Designing a minibinder against a YbjN domain-containing protein

An exposed β-strand poses a double chemical problem: its backbone needs hydrogen-bond partners, while the side chains around it need neighbours of suitable shape and polarity. The site studied here, on a YbjN domain-containing protein from Micrococcales, set such a strand among aromatic, aliphatic and charged residues.

Target sequence: MTQLLARELGAVQLTGDVPTPVTAARVAEWFARHQFSYFVDNDGDLGGLWRGRLFYFFLFGEHSEILQVRGQWHREVAIERLEEVLDVCNEWNADRIWPKAYARVRDNGMVHVVAEVATDLEHGVTDDQLNQLLFCGLSTGSMFFDSLDELYPDPAGVAP

Starting binder, 91 residues: SNEVTMKVEKKGDNKYKITITDPNGDEIIINVTTTDLEKLERMIEALEKLVEELKKEGGLSEDAFIKVLRELAKFADEDSPMNLIVRFKKN

Predicted complex (target, then binder):
């Protein structure tokens, strides 16, 4: 029941508390509501940048029901340091539920450090719950990347 | 065209569109809302320098898109008067 219909009938507000399917449009609306800068890549995936860290907001699953907030550290790591980075990620994952931290080796041989929070929303999500999940992924991912910045002070990271 | 190019258009009050295009017709479209013209000019200058580097690579790839996003990140954050909506569209 829409908010407008509820007001016309004198009913209490019913929208906002009702879970509905997560959609790309709802995520984009969340960006707009908070006046966040964002992007759409060539695959149609939504993302943005927070403190130079790249965050994607993926919808996966047969019915687009799995929300994955995936961040990427703004610095690249040389392949010679991969084992060190994996140890950092493993120690983080052992002590914390969120985010899941890992490394990806790119085609150019550089290593990207990634953090993600994935949630199965098979039964839908309210606007308040969606807001909390999106900020959780962003906040916990940012906390991990802040810890990397402290562990690897300038100029250890090198862009492109 | 046989190289990466960039075009800047004013679309309205405080609204600008920057289009980066390669020879394949792939585009990176940057819709900017801002009142900070000095920051906008600095951003455009940074993008022009990046486009010169992208010409050496021959086209707009995922890596090129990421480089553009990282350059833009220097100018847009939570406290910035600059809002950026960026789209990568392959031909």
């Amino acid at each position: 029941m829409t908010q407008l219909l509820a007001r016309e009938l004198g009913a209490v507000q019913l929208t906002g508390d009702v879970p509905t399917p997560v959609t790309a449009a709802r995520v984009a609306e969340w960006f707009a509501r908070h006046q966040f800068s964002y992007f759409v890549d060539n695959d149609g995936d939504l993302g943005g940048l927070w403190r130079g860290r790249l965050f994607y907001f993926f919808l996966f699953g047969e019915h687009s029901e799995i929300l994955q907030v995936r961040g990427q550290w703004h610095r690249e790591v040389a392949i010679e340091r991969l084992e060190e980075v994996l140890d950092v990620c493993n120690e983080w994952n052992a002590d914390r539920i969120w985010p899941k931290a890992y490394a990806r080796v790119r085609d150019n041989g550089m290593v990207h450090v990634v953090a993600e929070v994935a949630t199965d929303l098979e039964h839908g999500v309210t606007d308040d719950q969606l807001n909390q999940l999106l900020f959780c992924g962003l906040s916990t991912g940012s906390m991990f990347f802040d810890s990397l910045d402290e562990l690897y002070p300038d100029p250890a990271g090198v862009a492109p | 065209s046989n190289e990466v190019t960039m075009k800047v258009e004013k679309k309205g009050d405080n609204k600008y569109k920057i289009t980066i295009t390669d020879p394949n017709g792939d585009e990176i479209i940057i819709n900017v809302t801002t009142t900070d013209l000095e920051k906008l000019e600095r951003m455009i200058e940074a993008l022009e320098k990046l486009v010169e580097e992208l010409k050496k690579e021959g086209g707009l790839s995922e890596d090129a898109f990421i480089k553009v996003l990282r350059e833009l990140a220097k100018f847009a954050d939570e406290d910035s008067p600059m809002n950026l909506i960026v789209r990568f569209k392959k031909n």

All structures were computed, and every statement about binding is a prediction from a modelled interface, not a measurement.

The binder's fourth strand paired with the backbone of target Tyr38 and Val40, and its second helix lay against target Phe39. Each variant was made from the parent sequence, meaning the best design up to that point.

1. Lys67→Val and Leu69→Glu changed the helix, where Lys67 had no steady target contact and Leu69 rested against target Phe39. The pair was predicted to be strongly deleterious. No reliable complex emerged. Burying a carboxylate beside an aromatic ring was a plausible cause, although the mutations were not separated.

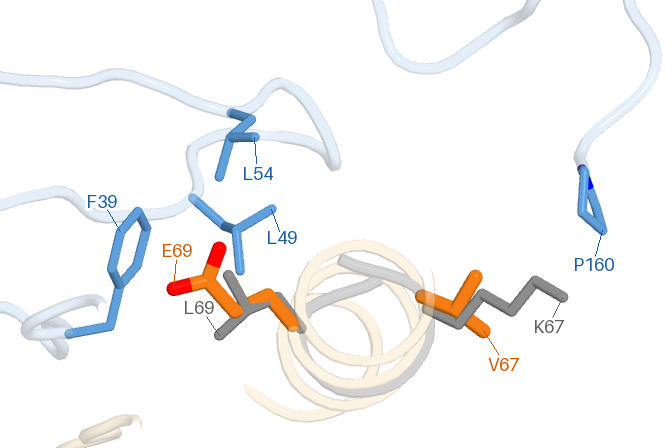
Leu69→Glu and Lys67→Val are overlaid on the parent pose near target Phe39, Leu49 and Leu54, with old side chains gray, new ones orange and target residues blue. These views use one predicted model apiece and draw its polar contacts as dashes; the text follows the consensus of the predictions, so the two can differ.

2. Phe88→Ile altered a strand residue that paired with target Val40 and lay against Asp41 and Asn42. By the model, binding became much less likely. Isoleucine kept the backbone bond and the Asp41 contact but lost Asn42, while binder Phe65 lost Asp41. A β-branched side chain may have fitted poorly here.

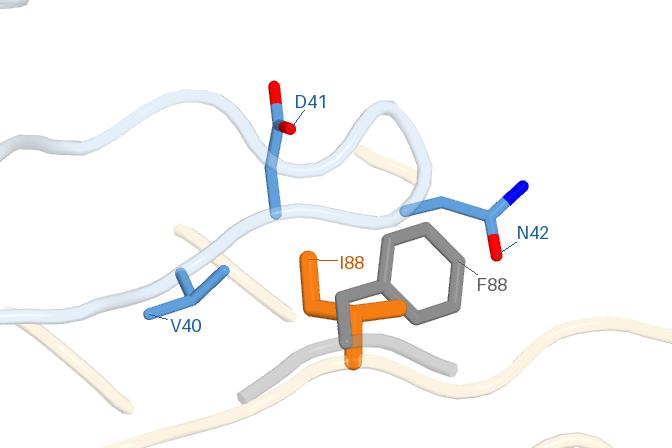
Phe88→Ile is shown beside target Val40, Asp41 and Asn42.

3. Val86→Trp replaced a strand residue that hydrogen-bonded to the backbone of target Tyr38 and Val40 and touched Phe39. The prediction was strongly deleterious. The binder could not be placed with confidence, perhaps because the indole was too large for valine's space.

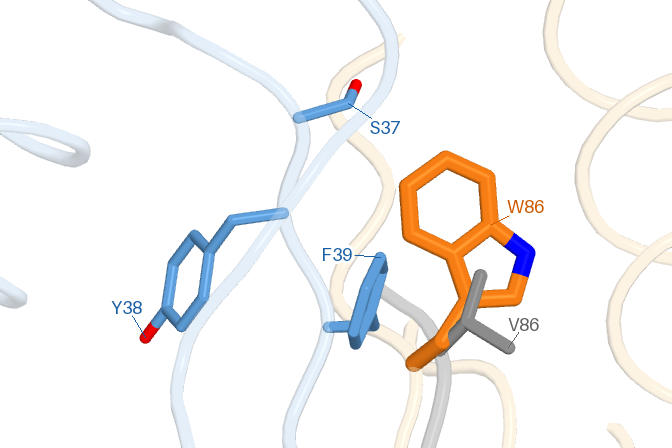
Val86→Trp is shown with target Ser37, Tyr38 and Phe39.

4. Glu78→Asp shortened a loop residue that grazed target Trp50, and Phe88→Asn removed the ring lying against target Asp41 and Asn42. Together they were predicted to be neutral, and the parent sequence was retained. Asp78 settled against Trp50, while Asn88 kept the Val40 bond and Asp41 contact. Binder Ala73 gained a backbone bond to target Gly52, and binder Ala76 and Leu84 reached target Leu49. These gains may have offset the loss of the ring.

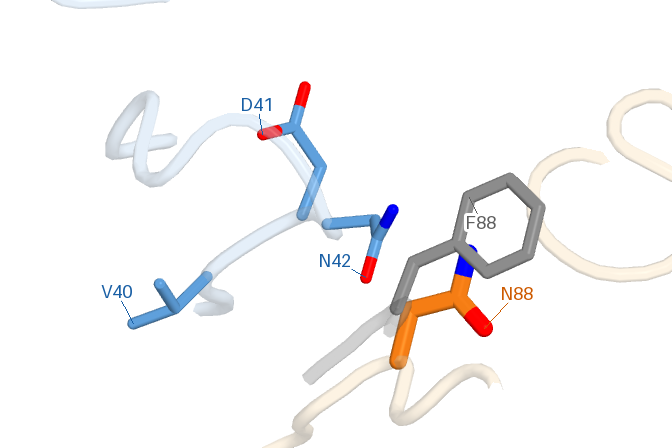
Phe88→Asn appears beside target Val40, Asp41 and Asn42.

5. Arg70→Pro replaced a helix residue that hydrogen-bonded to the backbone of target Gly52 and His74. This variant was far less likely to bind, by the model. Proline made neither bond and only brushed target Leu49. Lacking an amide hydrogen, it may also have disturbed the helix.

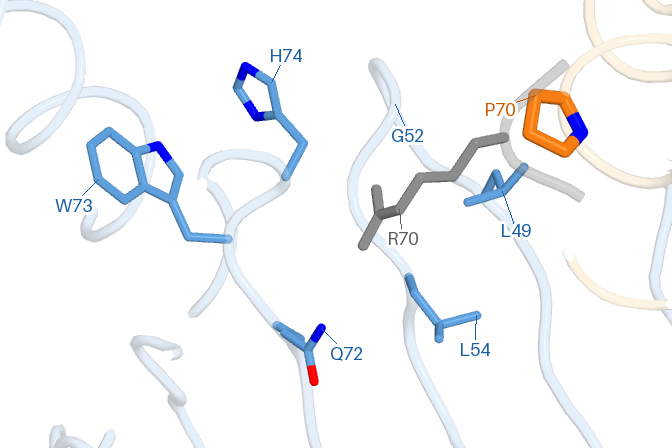
Arg70→Pro is shown near target Leu49, Gly52 and His74.

6. Leu69→Ile and Leu84→Gln changed a helix contact with target Phe39 and a strand residue bonded through its backbone to target Ser37 and Tyr38. The combination was predicted to be deleterious. Yet Ile69 added target Leu49, and Gln84 added packing and a hydrogen bond with Ser37, so the contacts did not explain the decline.

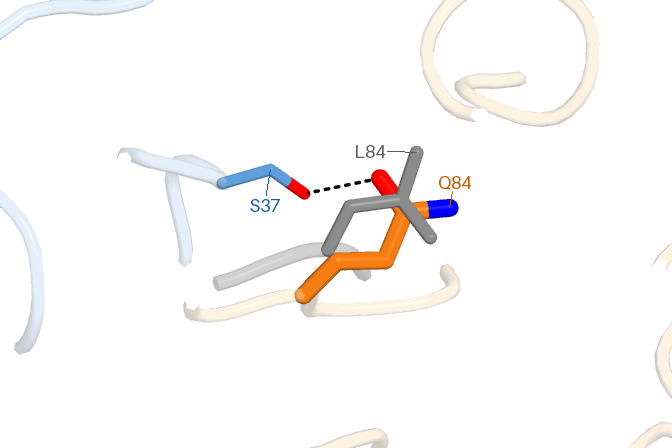
Leu84→Gln appears next to target Ser37.

7. Arg70→Leu and Phe88→Glu replaced the helix's hydrogen-bond donor to target Gly52 and His74 and the ring beside target Asp41 and Asn42. Modelled binding became much less likely. The binder shifted, and neither new residue held a steady contact. Repulsion between Glu88 and target Asp41 may have contributed.

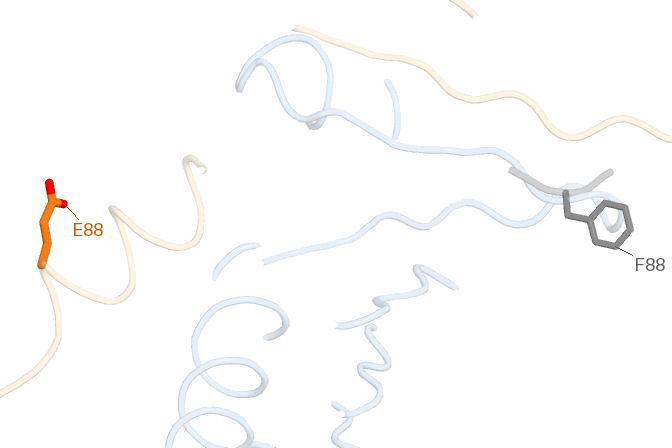
Phe88→Glu is shown with the parent binder laid onto the variant's pose.

8. Val86→Tyr changed the strand residue paired with target Tyr38 and Val40 and facing Phe39. It was predicted to be strongly deleterious. All those contacts survived, and binder Ile66 and Arg70 gained packing against target Leu54 and Leu49, respectively. Contacts alone offered no explanation, but together with tryptophan the result suggested little tolerance for large rings here.

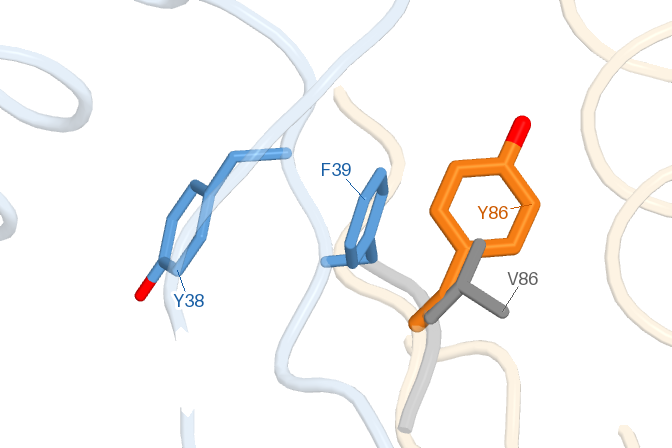
Val86→Tyr is shown against target Tyr38 and Phe39.

9. Ile66→Met altered a residue skimming target Leu54 and Tyr56, while Arg70→Gln shortened the donor to target Gly52 and His74. The model made this variant far less likely to bind. Met66 remained peripheral, and Gln70 found no lasting partner. Arginine's bonds had apparently been lost without compensation.

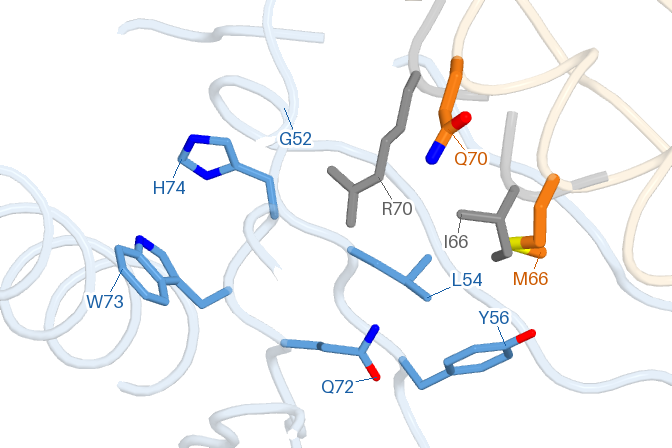
Arg70→Gln and Ile66→Met appear with target Gly52, Leu54, Tyr56 and His74.

10. Ile85→Val trimmed one carbon from a strand residue resting on target Tyr38. The mutation was predicted to be beneficial and entered the parent sequence. Valine kept the same contact, leaving the reason unclear. It may have preserved a preference for β-structure while fitting more easily against the ring.

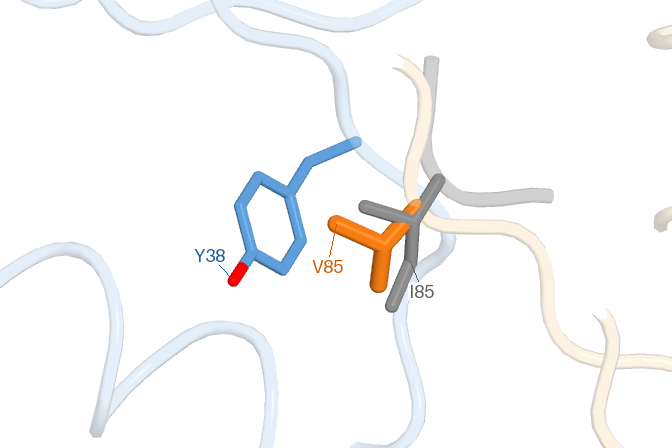
Ile85→Val is shown beside target Tyr38.

11. Phe65→Tyr added a hydroxyl to the helix ring touching target Phe39 and Asp41, and Leu84→Ser shrank the strand residue bonded to target Ser37 and Tyr38. The predicted effect was strongly deleterious, and no dependable binding arrangement was found. Either a buried hydroxyl or the loss of leucine's nonpolar bulk could have been responsible.

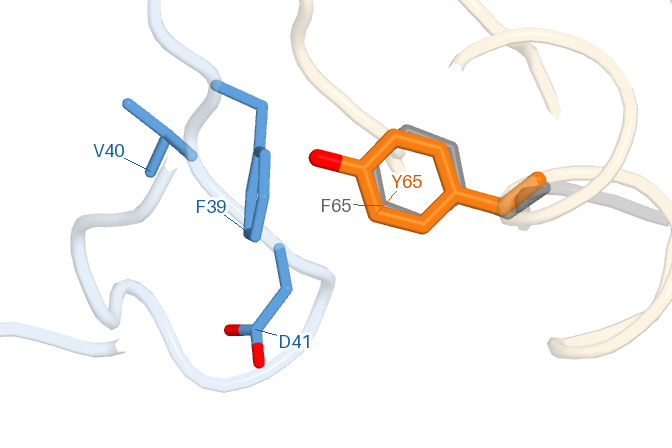
Phe65→Tyr is overlaid on the parent pose near target Phe39, Val40 and Asp41.

12. Glu62→Lys reversed the charge of a helix residue grazing target Tyr56, and Arg70→Trp replaced an arginine that in this parent bonded to the backbone of target Gly52. Binding became much more likely, by the model, and both mutations were carried forward. Lys62 formed salt bridges with target Asp41 and Asp43, while Trp70 lay against target Arg53, Leu54, Trp73 and His74. Binder Leu69 also reached target Leu49 and Leu54, and binder Ala73 met target Gly52. Charge pairing and broad aromatic packing plausibly both helped, though neither mutation was tried alone.

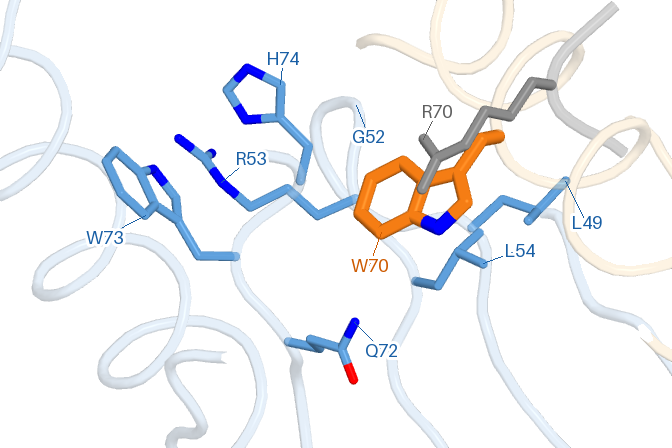
Arg70→Trp is shown among target Arg53, Leu54, Trp73 and His74.

13. Leu69→Glu changed a side chain now in contact with target Phe39, Leu49 and Leu54. On its own, this mutation was predicted to be strongly deleterious. No reliable complex was obtained, probably because this nonpolar patch could not repay the cost of stripping water from a carboxylate.

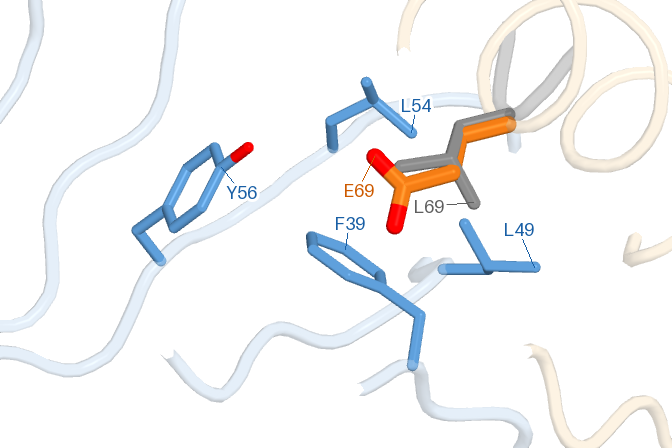
Leu69→Glu is overlaid on the parent pose beside target Phe39, Leu49, Leu54 and Tyr56.

14. Trp70→Asp removed the indole lying against target Arg53, Leu54, Trp73 and His74, while Ala76→Tyr enlarged a helix residue touching target Leu49. The variant was less likely to bind, by the model. Tyr76 hydrogen-bonded to target Arg51 and packed against it and Gly52, and binder Phe65 gained target Val40. However, Asp70 only skimmed Leu54, and binder Ala73 lost Arg53. The gains apparently did not cover these losses.

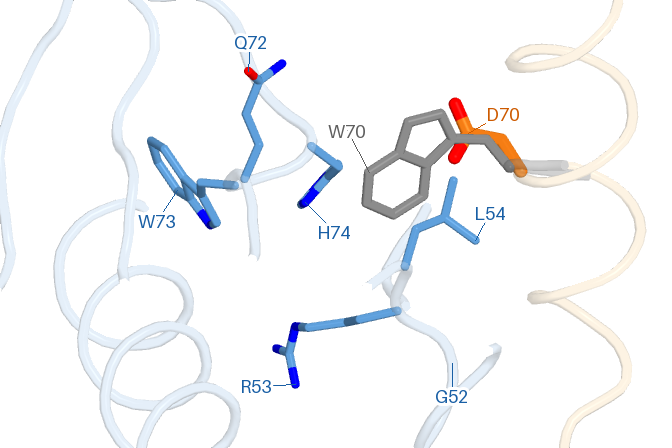
Trp70→Asp appears with target Arg53, Leu54, Trp73 and His74.

15. Ile66→Leu changed a marginal contact with target Leu54 and Tyr56, and Leu84→Met changed a strand residue that now touched target Leu49. The prediction was deleterious. Leu66 stayed marginal, while Met84 kept its backbone bonds but traded Leu49 for packing against target Ser37. That exchange may have outweighed new backbone bonds from binder Ala73 and Ala76 to target Gly52 and Arg51, respectively.

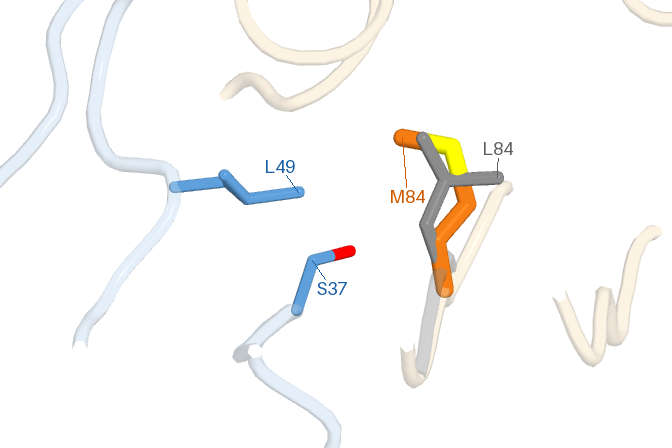
Leu84→Met is shown with target Ser37 and Leu49.

16. Trp70→Ile put an aliphatic side chain where the indole met target Arg53, Leu54, Trp73 and His74. Modelled binding became less likely. Ile70 merely brushed target Leu49, binder Leu69 lost target Leu49 and Leu54, and binder Lys62 lost its salt bridge to target Asp43. Tryptophan's size and shape therefore seemed to help seat the whole helix.

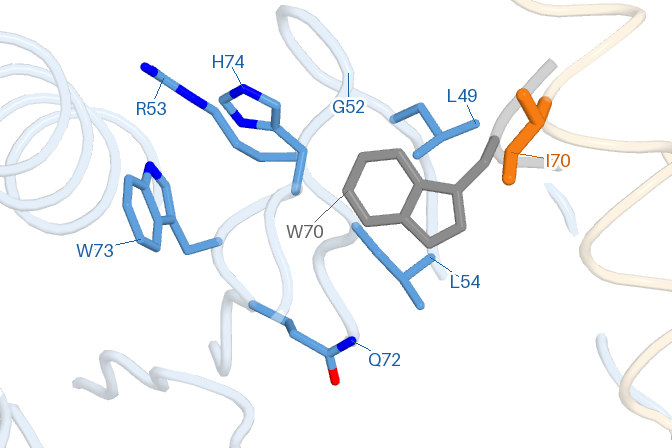
Trp70→Ile appears near target Leu49, Arg53, Leu54, Trp73 and His74.

17. Ile66→Phe enlarged the residue skimming target Leu54 and Tyr56, and Trp70→Ser shrank the one against target Arg53, Leu54, Trp73 and His74. The pair was predicted to be deleterious. Phe66 did pack against Leu54 and Tyr56, but Ser70 held no steady contact. Binder Leu69 lost target Leu49 and Leu54, and binder Ala73 lost target Gly52. A ring one helical turn away apparently could not replace the indole.

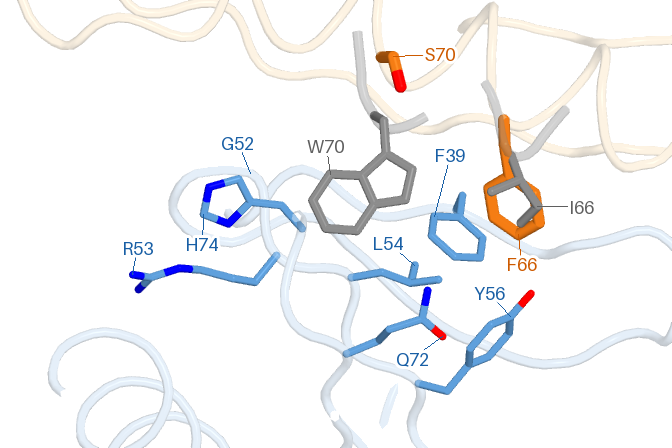
Trp70→Ser and Ile66→Phe are shown with target Arg53, Leu54, Tyr56 and His74.

The best design overall was variant 12, carrying Glu62→Lys, Arg70→Trp and the inherited Ile85→Val. Its interface was modelled with confidence, and it was predicted to be far more likely to bind than the starting design.

Final sequence: SNEVTMKVEKKGDNKYKITITDPNGDEIIINVTTTDLEKLERMIEALEKLVEELKKEGGLSKDAFIKVLWELAKFADEDSPMNLVVRFKKN

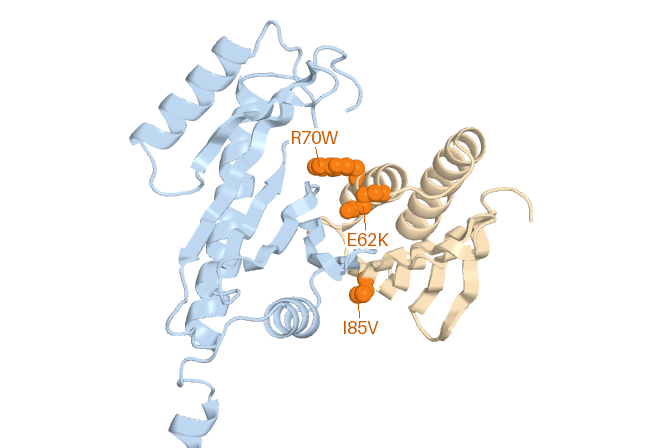
The final complex shows the target in pale blue and the binder in pale orange, with side chains that differ from the start as orange spheres.

The predictions favored a binder strand that paired through positions 84, 86 and 88 with target Tyr38, Val40 and Asn42. Leucine suited position 84, compact valines suited 85 and 86, and phenylalanine suited 88, where asparagine was tolerated alongside Glu78→Asp. On the binder's helix, they favored nonpolar Phe65 and Leu69 over target Phe39, a positive residue at 62 facing target Asp41 and Asp43, and tryptophan at 70 against target Arg53, Leu54, Trp73 and His74. They disfavored large rings at binder position 86, isoleucine at 88, a negative charge at 69, and proline or small side chains at 70.